# Mutating a minibinder against a Vibrio DUF1330 domain-containing protein

Target sequence: MYLFCRQSVQDYQVWQDFFRVSTVVYEEAGLILKNVWKGESNNVFIIFKVENVKVAKAFIKSPATEKHREKAGVLTNEMHFMEEI

Starting binder sequence: NEAVAAASLRSSIRALENSGGNDDDAIDDVVERLQDLPDIAFDKVFDFFEEKRKKGESVNSEEVEKLRKEIIEEVAQLALEEFEKELEEEAQ

Computed backbone of the complex, before any changes:
Amino acid sequence: MYLFCRQSVQDYQVWQDFFRVSTVVYEEAGLILKNVWKGESNNVFIIFKVENVKVAKAFIKSPATEKHREKAGVLTNEMHFMEEI
Amino acid sequence: NEAVAAASLRSSIRALENSGGNDDDAIDDVVERLQDLPDIAFDKVFDFFEEKRKKGESVNSEEVEKLRKEIIEEVAQLALEEFEKELEEEAQ
């Protein structure tokens, strides 16, 4: 199971600096970073491996996690849980 | 530190998945322990990064690992405090 994220960000450098350290928190919630891409127009694309979907969904819905995305400058956040076919 | 590693949420999540991952009660217990992780963890990450940015310093991997351990310990400590509070409320 994987989690795909597309985020539009206010400032790529601020977001990248914040994200680089935040992976220790994501790992504790069972979200293992696989790839990060810089897209056009201040978009970023992220794939995590998900160790447990129910736990991951609870983590990403937490108000503090939402506030953290705001502090990193995330303006929009599109997420999809995916399985390999 | 073996006690800290055993208490980590990630270790609990992996154990659930290795045992089949279908025990809803066990999953709910992990989700309850997860409640404190975002509040504590992201504030600590933000503060750590702001200090590095203000000083113009690079991120040291040993400092990041120390930060990870501090987060795990604080989350575990809060879970213990909540358990003790629940026992006191049930005794009333």

Every structure and effect described here comes from a computer prediction of the interface, not from measurement.

## Trial 1: Ile27Val and Val45Ile

Do the binder mutations Ile27Val and Val45Ile improve or worsen predicted binding?

Prediction: They improve it, and this design becomes the running best. In the binder's third helix, Val45 touches only the target's Val21, whereas the longer Ile45 also reaches Phe18, Ser22 and His68. Position 27 rests against target Lys54 either way. Fuller nonpolar packing at 45 is a plausible cause, though neither mutation is tested alone.

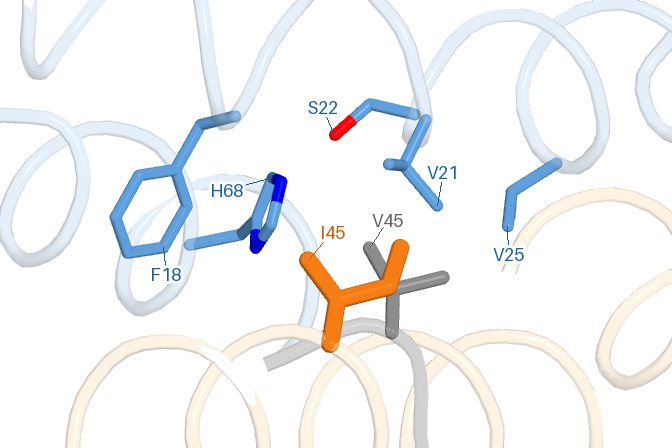
Val45Ile near target Phe18, Val21, Ser22 and His68, with the old side chain gray, the new one orange and target residues blue. Each close-up shows one of several predicted models, with close polar atoms joined by dashes; the description keeps to bonds found in a majority of the models.

## Trial 2: Val27Ile, Asp43Asn, Phe46Gln and Ile71Pro

Would Val27Ile, Asp43Asn, Phe46Gln and Ile71Pro leave predicted binding unaffected?

Prediction: No, it drops sharply, and the running best stands. The binder cannot be placed reliably on the target, so its new contacts are unknown. The mutations remove Asp43's charge, which pairs with target Lys67, and Phe46's ring, which lies against target Phe18 and Lys71. Proline may also disrupt the binder's fourth helix, where Ile71 meets target Val24.

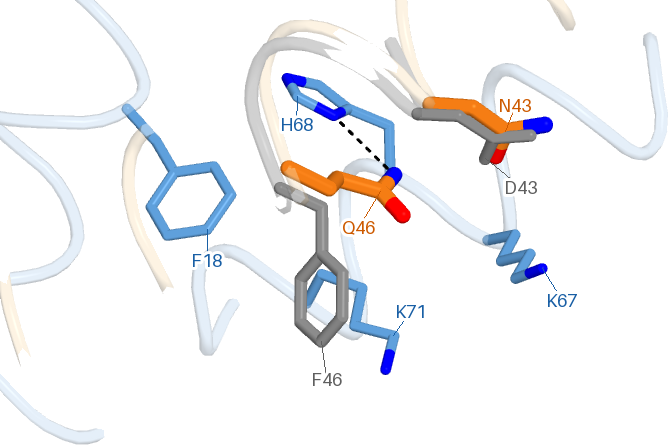
Phe46Gln and Asp43Asn near target Phe18, Lys67, His68 and Lys71.

## Trial 3: Leu9His and Ile45Asp

Do Leu9His and Ile45Asp improve the fit to the target?

Prediction: No, binding worsens, and both are discarded. Of Ile45's target partners, Asp45 keeps only Val21; a short, charged side chain probably suits this largely nonpolar patch poorly. In the binder's second helix, His9 makes a backbone hydrogen bond to target Glu28 but loses leucine's packing there.

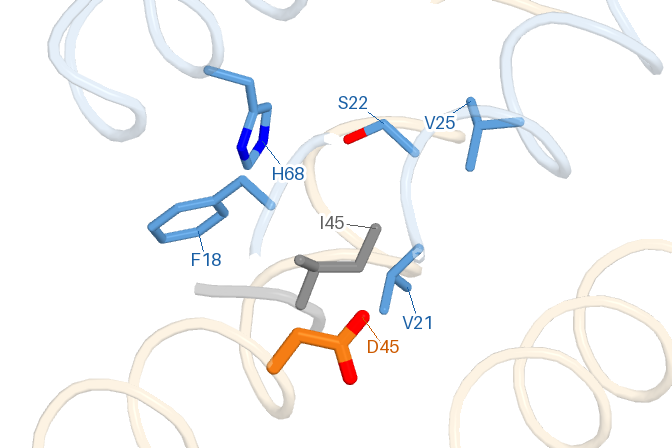
Ile45Asp near target Phe18, Val21, Ser22 and His68.

## Trial 4: Asp23Glu, Ser61Asp and Val64Ile

Is predicted binding stronger or weaker with Asp23Glu, Ser61Asp and Val64Ile?

Prediction: Stronger, and all three carry forward. In the binder's fourth helix, Ser61 only grazes the target's Arg20, while Asp61 forms a salt bridge with it. Ile64 keeps valine's contact with that arginine and adds target Val21. Either could help. The binder's loop position 23 has no lasting contact before or after.

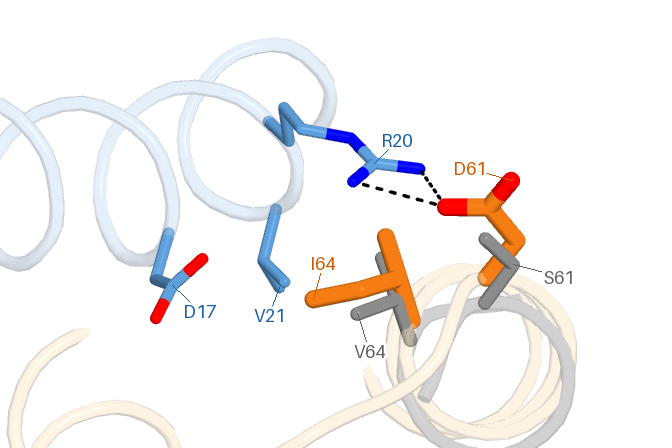
Val64Ile and Ser61Asp near target Asp17, Arg20 and Val21.

## Trial 5: Arg10Ala, Ile13Arg, Glu17Lys and Leu34Ile

Is it true that Arg10Ala, Ile13Arg, Glu17Lys and Leu34Ile make no difference to predicted binding?

Prediction: No, it falls, so none is kept. Binder positions 10, 13 and 17 all lose their hold, giving up a salt bridge to target Glu51, packing on Glu28, Ala29 and Val55, and a hydrogen bond to Asn52. The binder's Ile34 keeps target Ala29 and Phe59 but misses Val55. Loosening the second helix's grip probably matters.

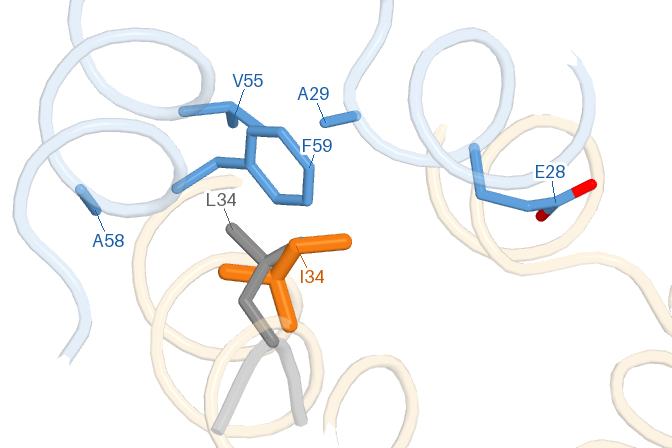
Leu34Ile near target Ala29, Val55 and Phe59.

## Trial 6: Ile13Arg, Phe46His and Phe49Leu

Do Ile13Arg, Phe46His and Phe49Leu make the two surfaces more complementary?

Prediction: No, binding weakens, and the running best is unchanged. Arg13 trades packing on target Ala29 and Val55 for a salt bridge with Glu51. His46 keeps phenylalanine's partners and adds a hydrogen bond to target His68, while Leu49 loses target Val21. The new polar bonds apparently do not repay the reduced nonpolar surface.

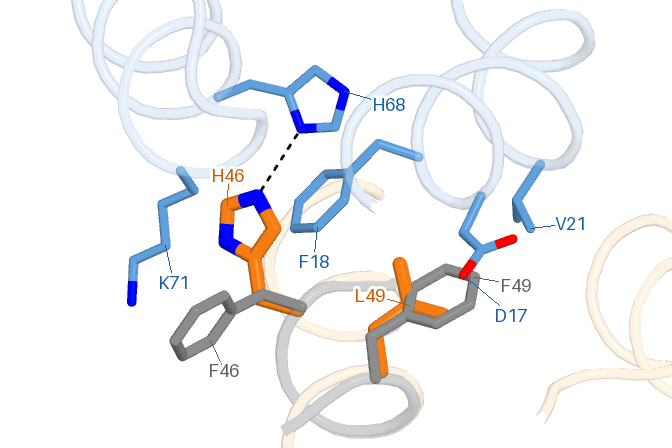
Phe46His and Phe49Leu near target Asp17, Phe18, Val21, His68 and Lys71.

## Trial 7: Gly21Lys, Val30Ile, Gln35Glu and Glu74Leu

Do Gly21Lys, Val30Ile, Gln35Glu and Glu74Leu help or hurt predicted binding?

Prediction: They help, giving a new running best. The mutated residues' contacts explain little: Ile30 meets target Val55 as valine does, position 35 still only brushes the target, and binder positions 21 and 74 make no stable contact. The benefit may be indirect, since the binder's Arg10, Ile13 and Asp24 gain contacts with target Ile32, Glu51 and Lys54, respectively.

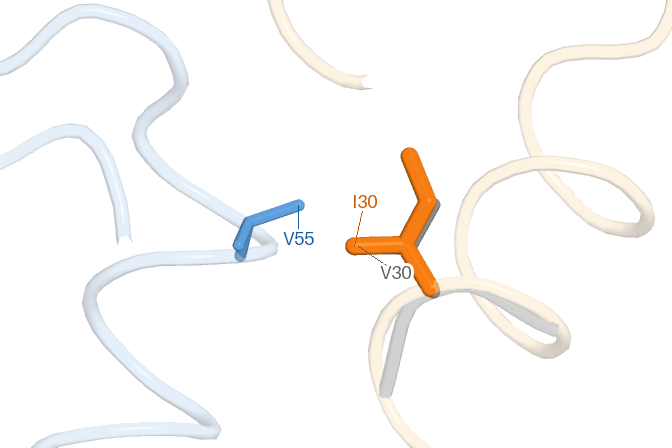
Val30Ile beside target Val55.

## Trial 8: Ile45Glu and Val75Ala

Would predicted binding stay the same with Ile45Glu and Val75Ala?

Prediction: No, it declines, and both are dropped. Glu45 still reaches target Phe18 and Val21 and forms hydrogen bonds to Ser22 and His68. As with aspartate, though, burying a charge here may cost more than it returns. Ala75 retains valine's contact with target Glu28, while the binder's Asp39 loses its salt bridge to target Lys67.

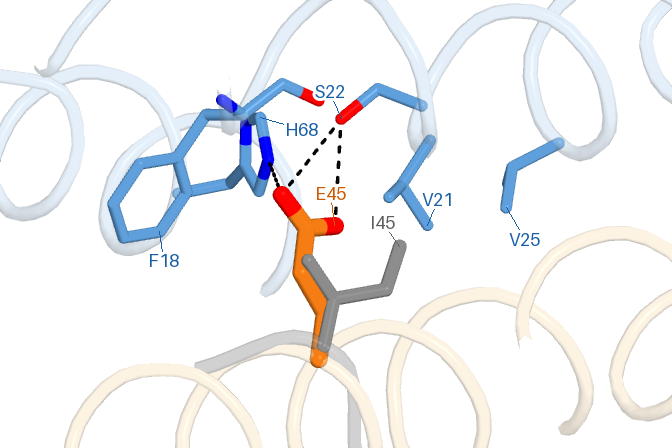
Ile45Glu near target Phe18, Val21, Ser22 and His68.

## Trial 9: Leu9Ile

Does Leu9Ile improve complementarity at the interface?

Prediction: Yes, binding improves, and Ile9 joins the running best. The credit belongs to this lone mutation, but the contacts give no clear reason. Both side chains lie against target Glu28, with the same backbone hydrogen bond. Elsewhere, the binder's Asn22 gains a hydrogen bond to target Asn52 while some third-helix packing is lost.

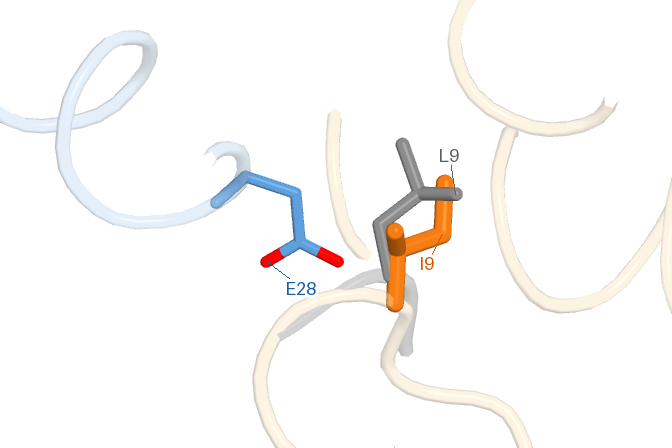
Leu9Ile beside target Glu28.

## Trial 10: Pro38Ala and Ile72Lys

Do Pro38Ala and Ile72Lys raise or lower predicted binding?

Prediction: They raise it, and both carry forward. Position 38 still touches target Phe59, and position 72 still touches target Val24. Alanine is small and, unlike proline, can donate a helical backbone hydrogen bond, so the binder's third helix may settle better. Along that helix, Val27 gains target Val55 and Leu34 gains target Glu28.

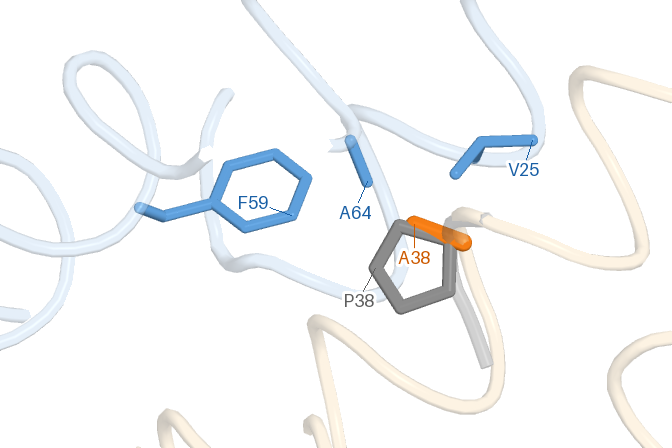
Pro38Ala near target Val25, Phe59 and Ala64.

## Trial 11: Ile9Tyr and Asn22Gln

Is predicted binding indifferent to Ile9Tyr and Asn22Gln?

Prediction: No, it drops, and the running best holds. Tyr9 keeps the contacts with target Glu28, and the loop residue Gln22 keeps those with target Asn52 and Lys54. The larger side chains may shift the binder, because its Asp24, Ile30 and Lys72 lose contacts with target Lys54, Val55 and Val24, respectively.

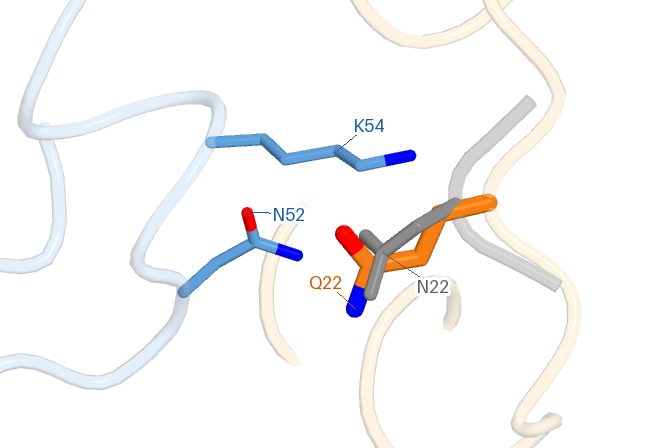
Asn22Gln near target Asn52 and Lys54.

## Trial 12: Ile30Leu, Ala38Leu and Asp61Glu

Do Ile30Leu, Ala38Leu and Asp61Glu give a better fit?

Prediction: No, binding is much weaker, and all three are set aside. Leu30 loses target Val55, and the binder's Asn22 loses its hydrogen bond to target Asn52. Leu38 gains no partner beyond target Phe59 and may crowd a space that accommodates alanine or proline. Glu61 preserves the salt bridge to target Arg20, making it a less likely cause.

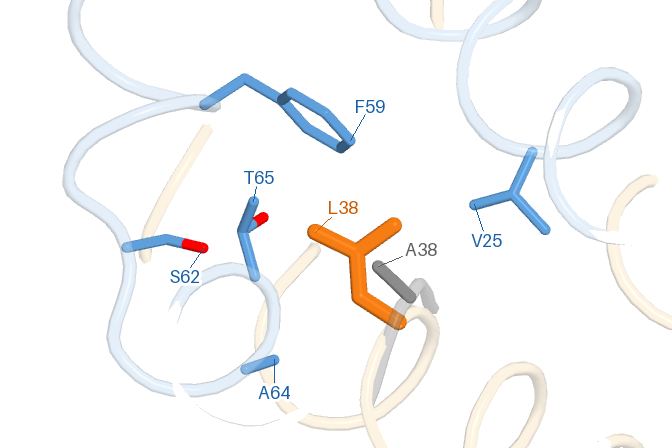
Ala38Leu near target Val25, Phe59, Ser62, Ala64 and Thr65.

## Trial 13: Arg14Ile, Val31Leu and Glu35Gln

Do Arg14Ile, Val31Leu and Glu35Gln improve or worsen predicted binding?

Prediction: Neither; they look neutral and are not adopted. Ile14 still touches target Glu51 but cannot form arginine's salt bridge. Gln35 merely skims target Ser62, Pro63 and Ala64, where Glu35 now packs and hydrogen-bonds to the backbone. Leu31 adds target Phe59 to Val55 and Ala58, so gains and losses may cancel.

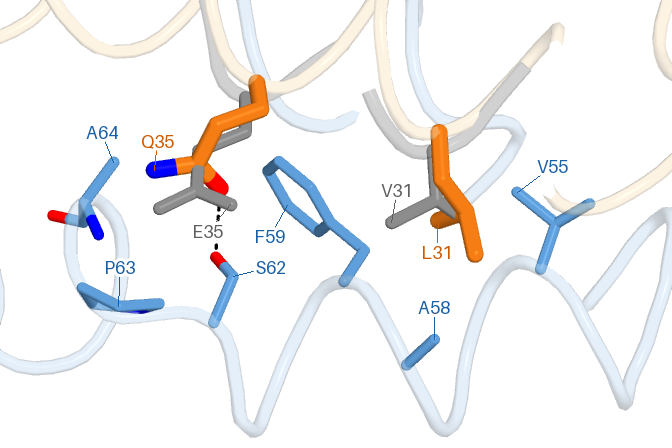
Val31Leu and Glu35Gln near target Val55, Ala58, Phe59, Ser62, Pro63 and Ala64.

## Trial 14: Glu2Ser and Ile71Val

Would Glu2Ser and Ile71Val leave predicted binding unaffected?

Prediction: Yes, essentially, so the running best stays. Position 2, in the binder's first helix, has no persistent target contact with either residue. Val71 covers target Val21 and Val24 as isoleucine does, suggesting that either branched nonpolar side chain is enough.

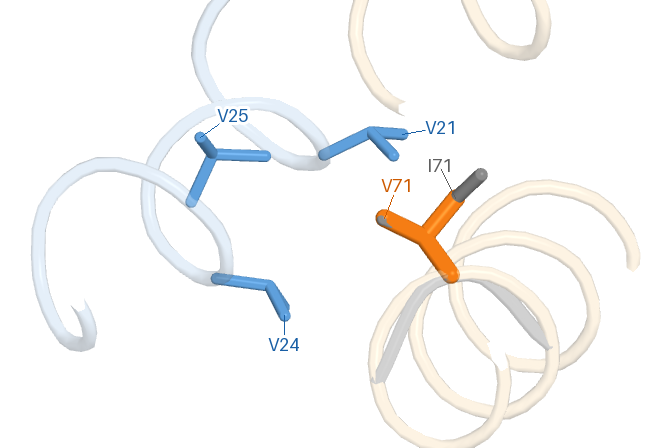
Ile71Val near target Val21, Val24 and Val25.

## Trial 15: Ile13Phe and Ile71Val

Do Ile13Phe and Ile71Val make the binder a closer match for the target?

Prediction: No, binding worsens, and neither is retained. Val71 keeps its partners and appears harmless in the previous trial, which points to Phe13. The ring still meets target Ala29 and Val55, but its bulk may displace the helix: the binder's Arg10, Arg14 and Glu17 lose polar bonds to target Glu28, Glu51 and Asn52, respectively.

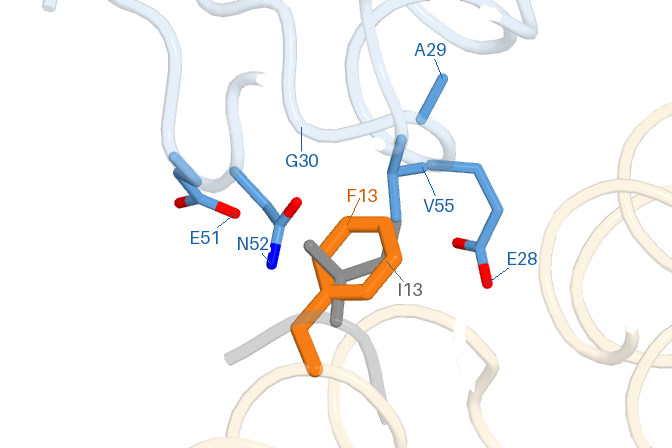
Ile13Phe near target Glu28, Ala29, Glu51, Asn52 and Val55.

## Trial 16: Phe46Trp and Asp61Met

Is predicted binding better or worse with Phe46Trp and Asp61Met?

Prediction: About the same, and the running best remains. Trp46 lies against target Phe18 and Lys71 just as phenylalanine does, suggesting room for a larger ring. Met61 replaces the salt bridge to target Arg20 with packing, so that charge pair seems dispensable unless tryptophan offsets its loss.

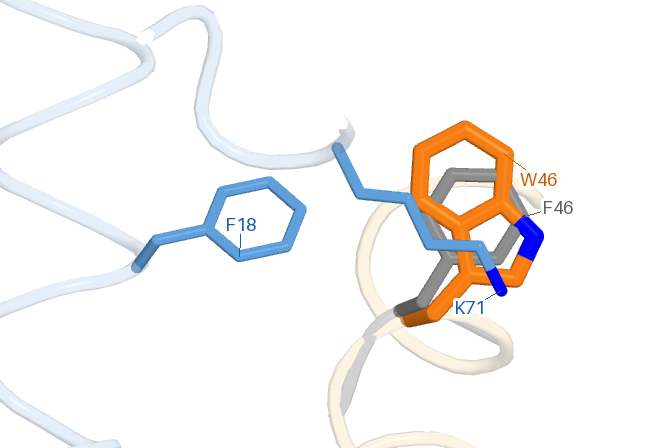
Phe46Trp near target Phe18 and Lys71.

## Trial 17: Ile13Pro, Val27Phe, Phe49Pro and Ala79Val

Is it true that Ile13Pro, Val27Phe, Phe49Pro and Ala79Val have no effect on predicted binding?

Prediction: No, it falls steeply, and they are discarded. Pro13 loses target Ala29 and Val55, and Pro49 keeps Phe18 but loses Asp17 and Val21. Both prolines sit in binder helices and probably distort them. Phe27 retains target Lys54 and Val55, and position 79 hardly reaches target Glu28 with either residue.

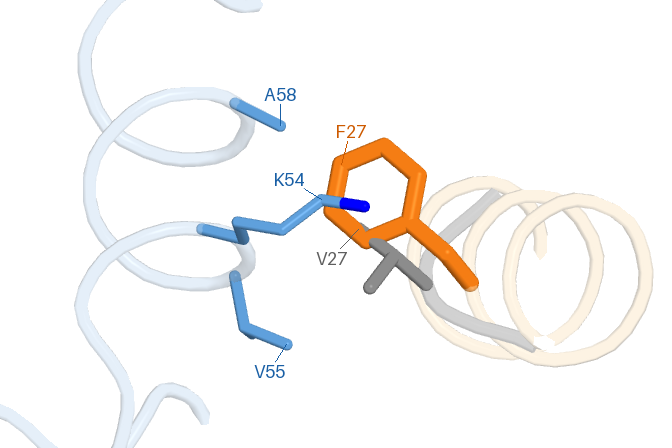
Val27Phe near target Lys54, Val55 and Ala58.

## The overall best design

The design from trial 10 is the best overall, with a confidently modelled interface and much better predicted binding than the start. It carries Leu9Ile, Gly21Lys, Asp23Glu, Ile27Val, Val30Ile, Gln35Glu, Pro38Ala, Val45Ile, Ser61Asp, Val64Ile, Ile72Lys and Glu74Leu.

Final binder sequence: NEAVAAASIRSSIRALENSGKNEDDAVDDIVERLEDLADIAFDKIFDFFEEKRKKGESVNDEEIEKLRKEIKELVAQLALEEFEKELEEEAQ

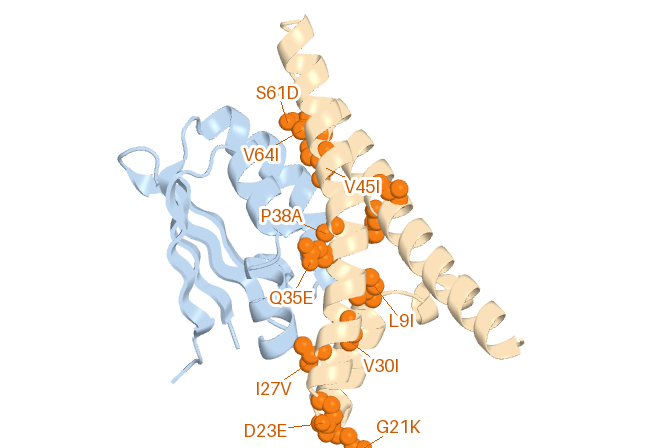
The final complex, with the target pale blue, the binder pale orange and side chains that differ from the start as orange spheres.

## What this target wants from a binder

The predictions favor nonpolar cover over two patches, although most evidence comes from grouped mutations. Around target Phe18, Val21 and Val24, they favor binder Ile45 and Ile64, a large aromatic at 46, Phe49, and isoleucine or valine at 71. Around target Ala29, Val55 and Phe59, they favor Ile13, Val27, Ile30, Leu34 and a small residue at 38, with Phe42 between the patches.

At the rim, the favored design sets Ile9 against target Glu28 and pairs Arg10 with target Glu27 and Glu51. Its Glu17 and Asn22 hydrogen-bond to target Asn52, while Asp24, Asp39 and Asp43 meet target lysines. The charges at binder positions 14, 35 and 61 look more negotiable.

The predictions argue against acidic residues at binder position 45, smaller polar replacements at 46, extra bulk at 9, 13 or 38, arginine at 13, and new prolines in the contacting helices. In these models, an added hydrogen bond or salt bridge is no guarantee of a gain when it replaces nonpolar packing.